Recognition of a tRNA methyltransferase by a small helical binder

A tryptophan, with its broad indole ring and hydrogen-bonding NH, marks the site studied here on tRNA (cytidine(56)-2'-O)-methyltransferase. A 74-residue minibinder was mutated against this largely helical surface, each variant being built on and compared with the running best. All structures and effects on binding came from computational prediction, not from experiment.

Target: MLRLGHRPQRDKRVTTHVALVARAFGAKGIYIHGNDQKLAKKIEDVINVWGGKYFRIEMISNPKKLVNDWKATGGKVVHLTMYGINLPHVQEKLKELDKILVIVGAEKVEGWYYHMADFNVAISNQPHSEVASLALFLDRVYKGEELNIMFGDSKISVIPMERGKKVVRNDGQH

Starting binder: HLSDIPPEIRQEVKNLLPFFILAYLRIMGINSYEDINDEQFDQIVESYAKLDDDLTLKQTESLVREVLDELRAQ

This is the structural model for those sequences.
């Protein structure tokens, strides 16, 4: 994961939730453009409590160098943006990729990243929460299971671990 | 005090909390929002409070309970 455009005073919640969603869906780590070491420590502490000791959090100063180095090692770059190609059109190609850097930006992302991405992928054509776009992307590409999350206050569905409902037998009251 | 959360912060937190709880469920291997017990609820609240500088622990608990109740109702 590469998080662009993190603003320590304004984007702390969004960047925190991007990192946690990335961990929850099995990403190996996150790179955050900036130098917010206090935030990195806070996220690391929460992930350690939940279980995620091997999830890497790294603040970086030169994201363009990171992208170039990633591609030089044979990695692919996927940029999540409302201006990209809709996910259903590229989903099968994306499932075959072994080494992916997923880029999420804040308000403005330089044209350089659009050019250097191997795929610019739209989850929605509306301006959206980066967190929601990432969750849908990771669920559709890596699980093959549809994630029924409605953004805002409309609807949120349970995400089954085993592609079905768990039958719970309770001997006590709730 | 507990109801005196700035509306902008309240709305932002309410929009993001479902994803926070989802991440918790998934990492902890919990299958459903209904399966979150009281100890896990307390852990969710405590974890969010450590990450958020704008809310007290009581305010955080109130919002997490509200959002979890909404998630369970659907």
């Amino acid at each position: 994961m590469l998080r662009l455009g993190h603003r320590p005073q304004r984007d702390k919640r969004v960047t925190t939730h991007v990192a946690l969603v990335a961990r929850a869906f099995g990403a190996k780590g996150i790179y955050i453009h900036g130098n917010d070491q206090k935030l990195a420590k806070k996220i690391e502490d929460v992930i350690n409590v939940w279980g995620g000791k091997y999830f890497r959090i790294e603040m970086i100063s030169n994201p363009k160098k990171l992208v170039n180095d990633w591609k030089a090692t044979g990695g692919k770059v996927v940029h999540l943006t409302m201006y990209g190609i809709n996910l259903p059109h590229v989903q099968e190609k994306l499932k075959e990729l072994d080494k992916i850097l997923v880029i999420v930006g804040a308000e403005k992302v330089e044209g350089w990243y659009y050019h250097m991405a191997d795929f610019n992928v739209a989850i929605s054509n509306q301006p959206h929460s980066e967190v929601a776009s990432l969750a849908l992307f990771l669920d559709r590409v890596y699980k093959g299971e549809e994630l029924n999350i409605m953004f805002g206050d409309s609807k949120i569905s349970v995400i089954p671990m085993e592609r079905g409902k768990k039958v719970v037998r309770n001997d006590g009251q709730h | 005090h507990l109801s005196d959360i700035p509306p902008e912060i309240r709305q932002e937190v309410k929009n993001l909390l479902p994803f926070f709880i989802l991440a918790y469920l998934r990492i902890m291997g919990i299958n459903s929002y209904e399966d979150i017990n009281d100890e896990q609820f307390d852990q969710i609240v405590e974890s969010y409070a450590k990450l958020d500088d704008d809310l007290t622990l009581k305010q955080t608990e109130s919002l997490v309970r509200e959002v979890l109740d909404e998630l369970r109702a659907q």

Mutated residues always belong to the binder, and the partners they touch belong to the target.

The first variant combined R26Y and D54I. Arg26, in helix 1, had rested against the target's Ala24 and Phe25, while Asp54, in a loop, formed a salt bridge with Arg13. With these mutations, the target was predicted to find the binder a far looser partner. Tyr26 kept the packing, but Ile54 only grazed Arg13, suggesting that the lost charge pair mattered.

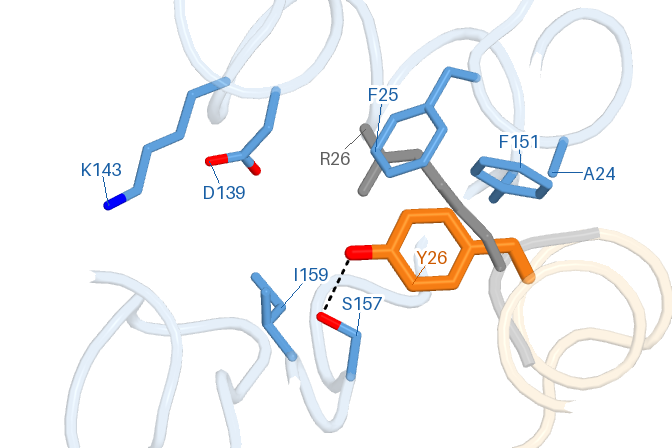
R26Y near the target's Ala24 and Phe25, with the old side chain gray, the new one orange and target residues blue. Only one of the repeated predictions is pictured each time, with dashes for its possible hydrogen bonds; some don't hold up in repeat predictions, and the text doesn't count them.

F19L and D53T altered a helix 1 ring lying on the target's Val131, Ala132 and Ala135, and a loop carboxylate paired with Lys12 and Lys42. The predicted call was reduced binding. Leu19 no longer reached Ala135, and Thr53 kept only a faint touch on Lys42. Either thinner hydrophobic coverage or the missing charge could have been responsible.

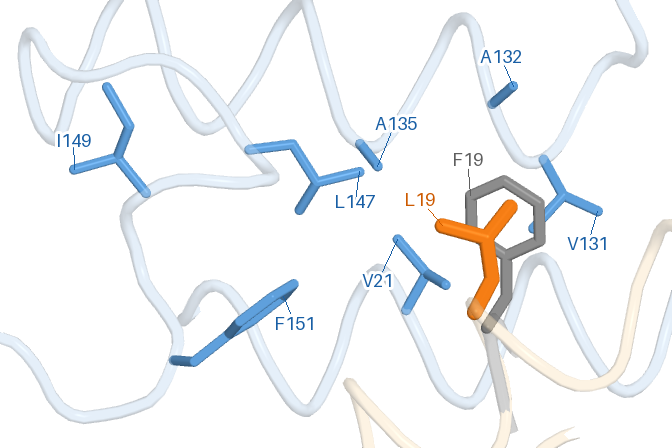
F19L beside the target's Val131, Ala132 and Ala135.

E12W replaced a helix 1 glutamate salt-bridged to the target's Arg13, and Q43M a helix 2 glutamine lying against Val49. The model expected binding to fall. Trp12 merely brushed Val14, while Met43 touched both Val49 and Trp50. The added packing apparently could not make up for the salt bridge.

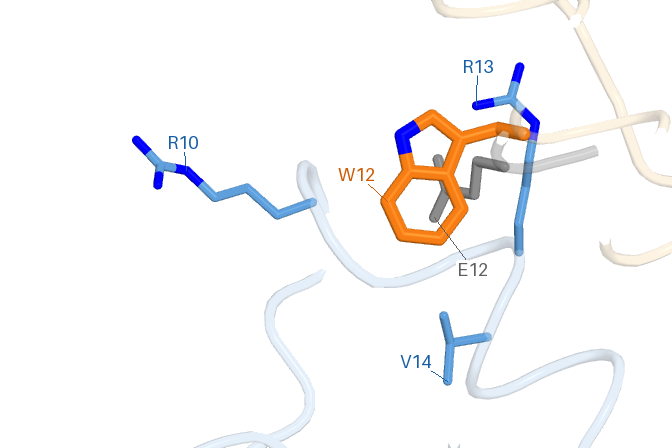
E12W near the target's Arg13 and Val14.

E12V removed the same glutamate, alongside L16E, whose helix 1 leucine had contacted the target's Arg13, His17 and Val131. Predicted binding went down. Glu16 took over the salt bridge to Arg13 but lost Val131, and the binder shifted, parting its Val13 from Arg13 and its Tyr48 from His17. Moving the charge probably cost useful nonpolar contact.

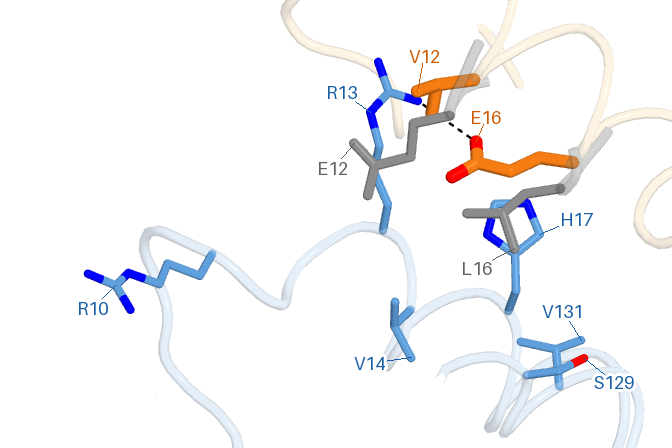
L16E and E12V near the target's Arg13, His17 and Val131.

I27R and S32V changed a helix 1 isoleucine nestled among the target's Arg23, Ala24 and Trp50, and a loop serine with no steady partner. The target was expected to hold this variant far more loosely. No reliable pose emerged, although a positive charge would plausibly suit that mostly nonpolar spot beside Arg23 poorly.

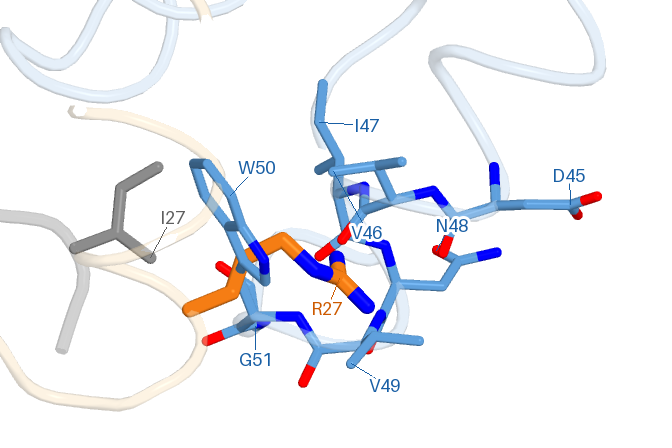
I27R near the target's Val49, Trp50 and Gly51, with the variant overlaid on the earlier pose.

N15D and M28Q both lay in helix 1, where Asn15 had no steady partner and Met28 leaned on the target's Trp50. The prediction was enhanced binding, and this variant became the running best. Asp15 remained unengaged, but Gln28 hydrogen-bonded to the Trp50 backbone, and the binder's Ile27 gained contact with Gly51. An amide satisfying the backbone is the likelier explanation, though neither mutation was tested alone.

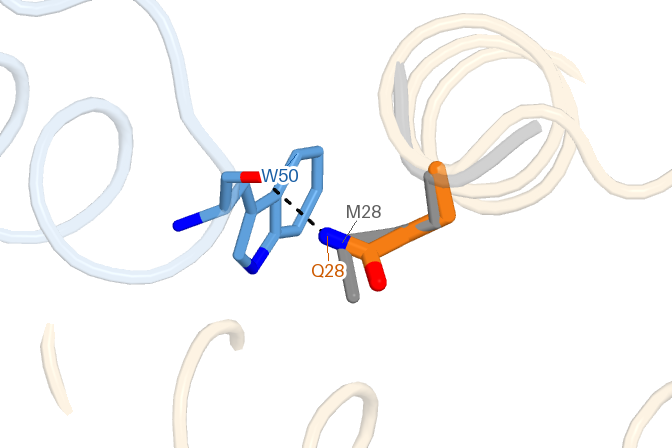
M28Q beside the target's Trp50.

V13Y and Y24I changed helix 1 residues that had rested on the target's Arg13 and Trp50, respectively. The model expected binding to fall steeply. Tyr13 added a hydrogen bond to Arg13 and Ile24 still met Trp50, but the pose moved. The binder's Phe20 left His17 and Trp50 for Val46, and its Leu16 lost Val131. The altered side-chain sizes seem to have upset the fit of the helix.

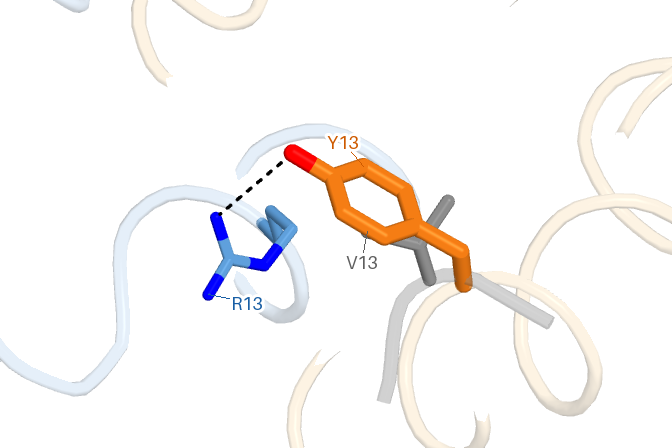
V13Y beside the target's Arg13.

E12Q and L16N put amides in place of the glutamate paired with the target's Arg13 and the leucine spanning Arg13, Val14, His17 and Val131. Computed binding went sharply down. Gln12 offered Arg13 only a hydrogen bond, and Asn16 retained only His17. Neutral polar groups appeared to be poor substitutes for charge and hydrophobic bulk.

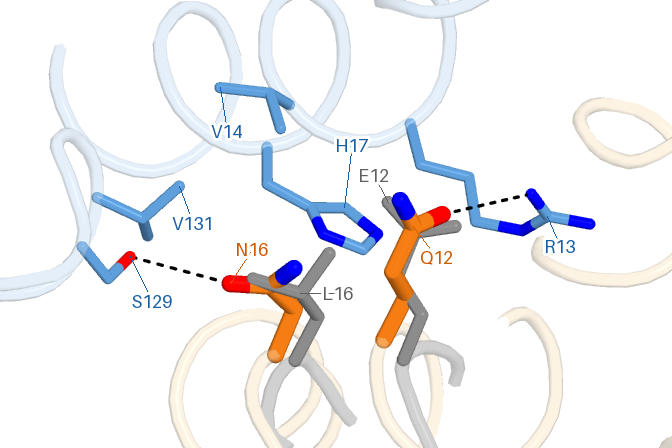
L16N and E12Q near the target's Arg13, Val14, His17 and Val131.

L17E and Q74R replaced a helix 1 leucine that scarcely reached the target's His17 and a terminal glutamine with no steady partner. The pair was predicted to make a much looser partner, and the complex could not be placed with confidence. The old contacts do not explain this, though Leu17 may have supported the binder's own fold.

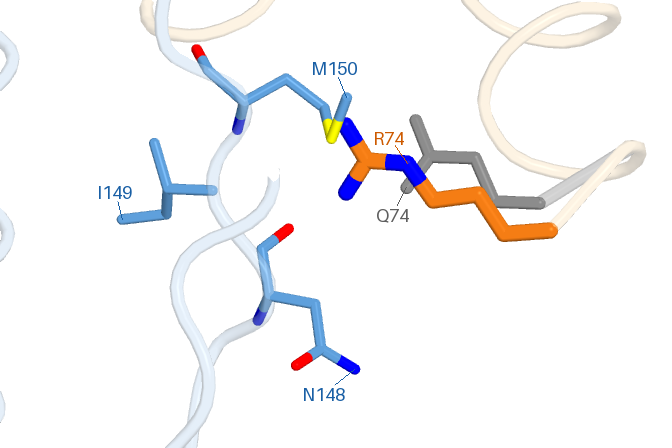
Q74R near the target's Asn148, Ile149 and Met150, with the variant overlaid on the earlier pose.

A23Y enlarged a helix 1 alanine facing the target's Leu20, while D52S removed a loop salt bridge to Arg13. The predicted call was greatly reduced binding. Tyr23 reached Leu20, Ala24 and Trp50, but the binder's Ile27 lost Arg23 and Gly51, and its Gln28 lost the backbone hydrogen bond. Ser52 hardly met Arg13. Crowding and the missing charge may both have contributed.

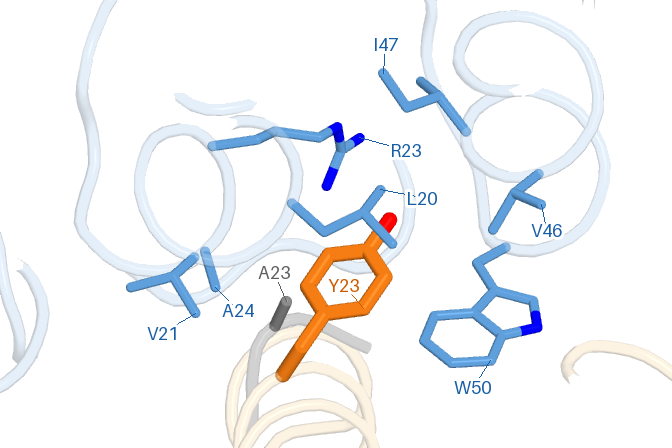
A23Y among the target's Leu20, Ala24 and Trp50.

L2I altered an unengaged residue near the binder's amino terminus, and Q43H the glutamine on the target's Val49. The model expected binding to fall. Neither new residue made steady contact, and the binder's Ile27 slipped from Gly51. The shorter, stiffer histidine perhaps could not reach Val49 as glutamine had.

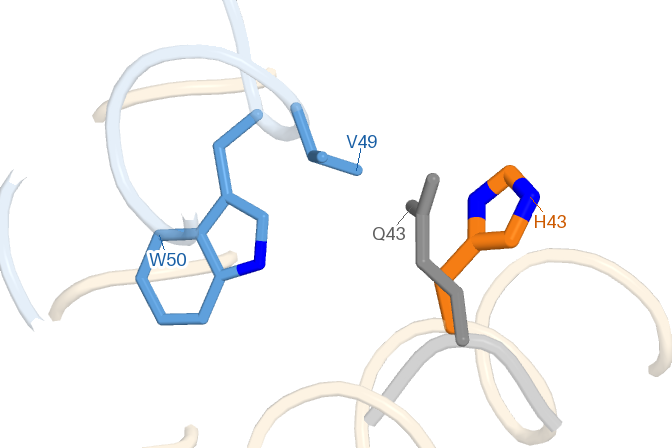
Q43H near the target's Val49 and Trp50.

E12L and V13H changed adjacent residues that both touched the target's Arg13. Predicted binding dropped markedly. Leu12 packed there without a salt bridge, and His13 made only glancing contact. The pose shifted, separating the binder's Leu16 from Val131, Ile27 from Gly51 and Leu51 from Ile43, which suggests that the grip on Arg13 helped align the wider interface.

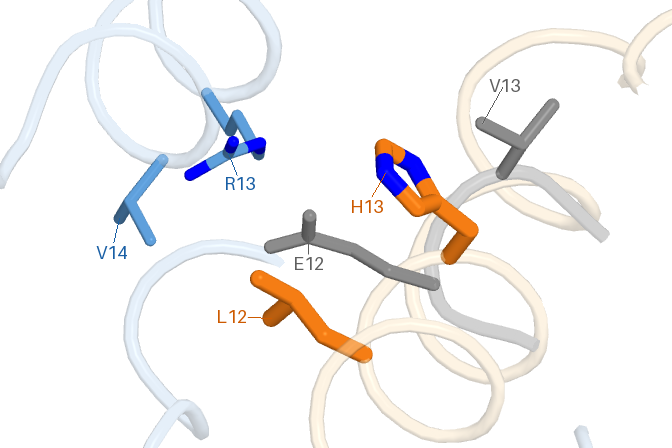
E12L and V13H near the target's Arg13 and Val14.

E12Y and L22Y placed tyrosines at the glutamate paired with the target's Arg13 and at a helix 1 leucine touching Phe25. The target was predicted to find this a far looser partner. Both rings kept those neighbors, but the salt bridge vanished and the binder moved. The lost charge again offered a plausible cause.

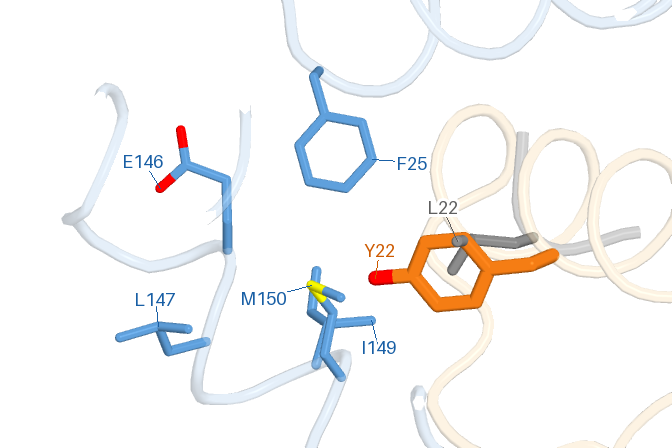
L22Y near the target's Phe25 and Glu146.

Y48F and D52A each removed a polar group, as Tyr48 in helix 2 had hydrogen-bonded to the target's Arg13 while touching His17, and Asp52 had paired with Arg13. The prediction was strongly reduced binding. Phe48 kept His17, Ala52 only skimmed Arg13, and the shifted pose added a salt bridge from the binder's Lys50 to Asp45. This apparently did not compensate for depriving the arginine of oxygen partners.

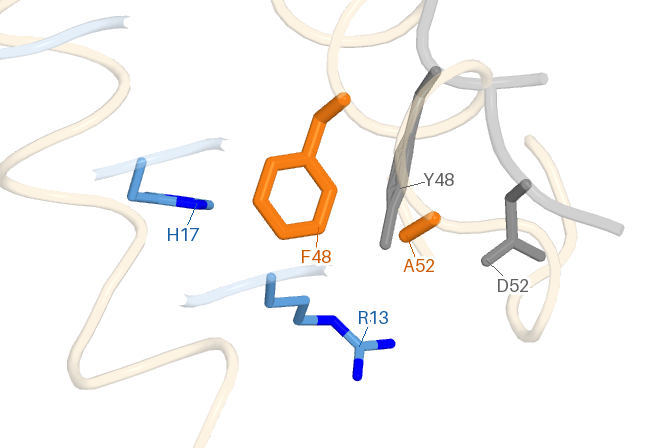
Y48F and D52A near the target's Arg13 and His17.

Y24D and Q43E introduced acids where tyrosine had lain on the target's Trp50 and glutamine on Val49. The model expected a large fall in binding. Asp24 touched and hydrogen-bonded to Trp50, but Glu43 disengaged. The binder moved, gaining loop salt bridges to Lys38 and Lys12 while its Phe20 lost His17, Ala23 lost Leu20 and Ile27 lost Gly51. Charges probably suited this nonpolar patch poorly.

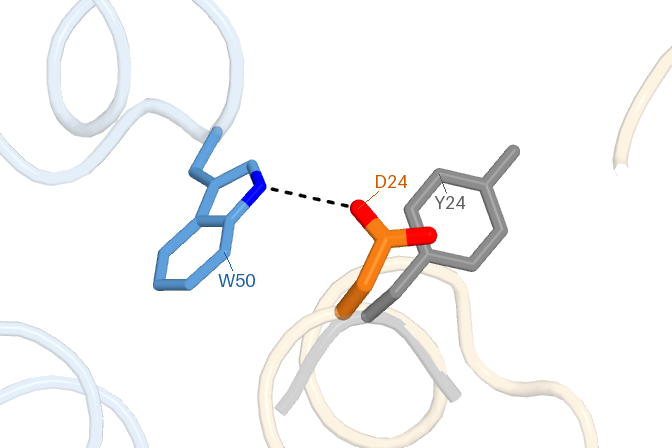
Y24D beside the target's Trp50, with the old binder overlaid on the new pose.

L22F and A23S changed the residues touching the target's Phe25 and Leu20, respectively. Predicted binding stayed about level, and the variant was not carried forward. Both contacts persisted, suggesting room for a ring at position 22 and tolerance of another small residue at 23.

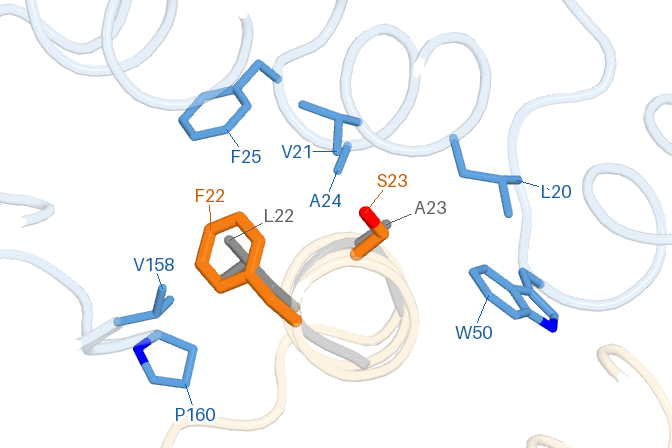
A23S and L22F near the target's Leu20 and Phe25.

L25A in helix 1 and Q40H in helix 2 replaced residues with no steady target contact. The target was predicted to find this variant a tighter partner, and it became the running best. Ala25 lightly brushed Met161 and His40 remained unengaged, so the contacts do not account for the gain.

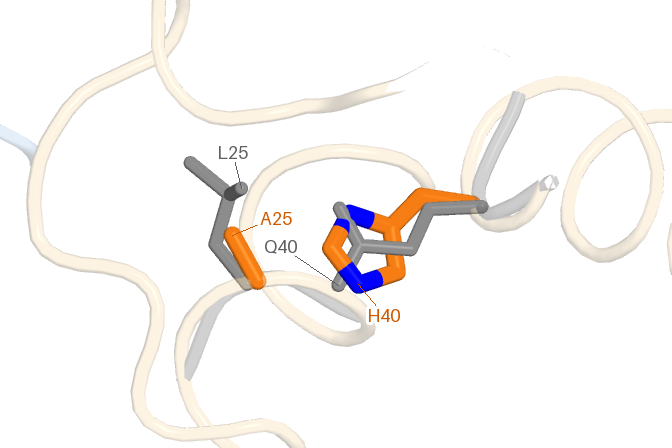
L25A and Q40H, with the old binder overlaid on the new pose and no target residue close enough to draw.

N31G changed a loop asparagine that grazed the target's Met161, and K58D an unengaged lysine in helix 3. The predicted call was little change, and the running best stood. Neither new residue made steady contact, though the pose shifted and the binder's Leu51 gained a backbone hydrogen bond to Lys12. Both positions appeared peripheral.

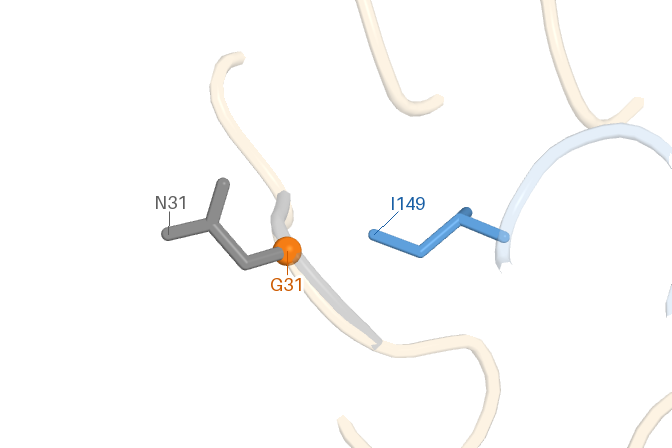
N31G near the target's Ile149, with the old binder overlaid on the new pose.

The best design overall carried N15D, M28Q, L25A and Q40H. Its interface was modelled with confidence, and its predicted binding was far better than that of the starting binder.

Final binder: HLSDIPPEIRQEVKDLLPFFILAYARIQGINSYEDINDEHFDQIVESYAKLDDDLTLKQTESLVREVLDELRAQ

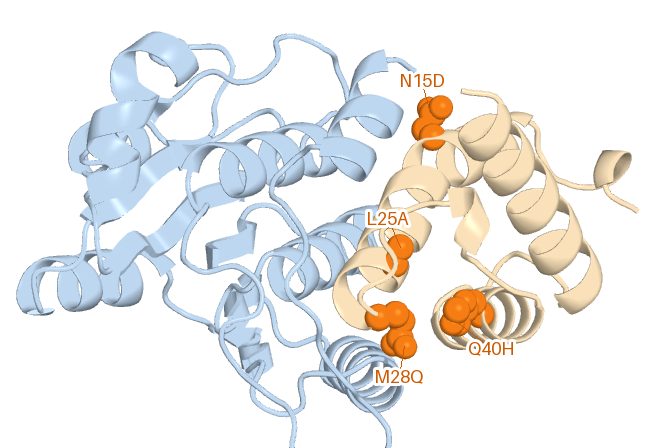
The final complex, with the target pale blue, the binder pale orange and the side chains that differ from the start as orange spheres.

Because mutations came in pairs, individual preferences remain inferences. The predictions favored acids at binder positions 12, 52 and 54 and the Tyr48 hydroxyl around the target's Arg13, with Asp53 serving Lys12 and Lys42. They also favored a hydrophobic face on helix 1, with Leu16 and Phe19 over the target's Val131, Phe20 against His17, Leu20 and Trp50, and Tyr24 and Ile27 on Trp50. Gln28 suited the backbone of that tryptophan. The binder's Arg26 on Ala24 and Phe25, Gln43 on Val49, Ser47 on Trp50 and Leu51 on Ile43 and Val46 filled out the interface, although Phe20, Ser47 and Leu51 were never varied.

The predictions favored keeping Leu17, a compact residue at binder position 13 and a small one at 23. They disfavored removing the acids, placing charges on the hydrophobic face, and gaining a new contact at the price of the established fit.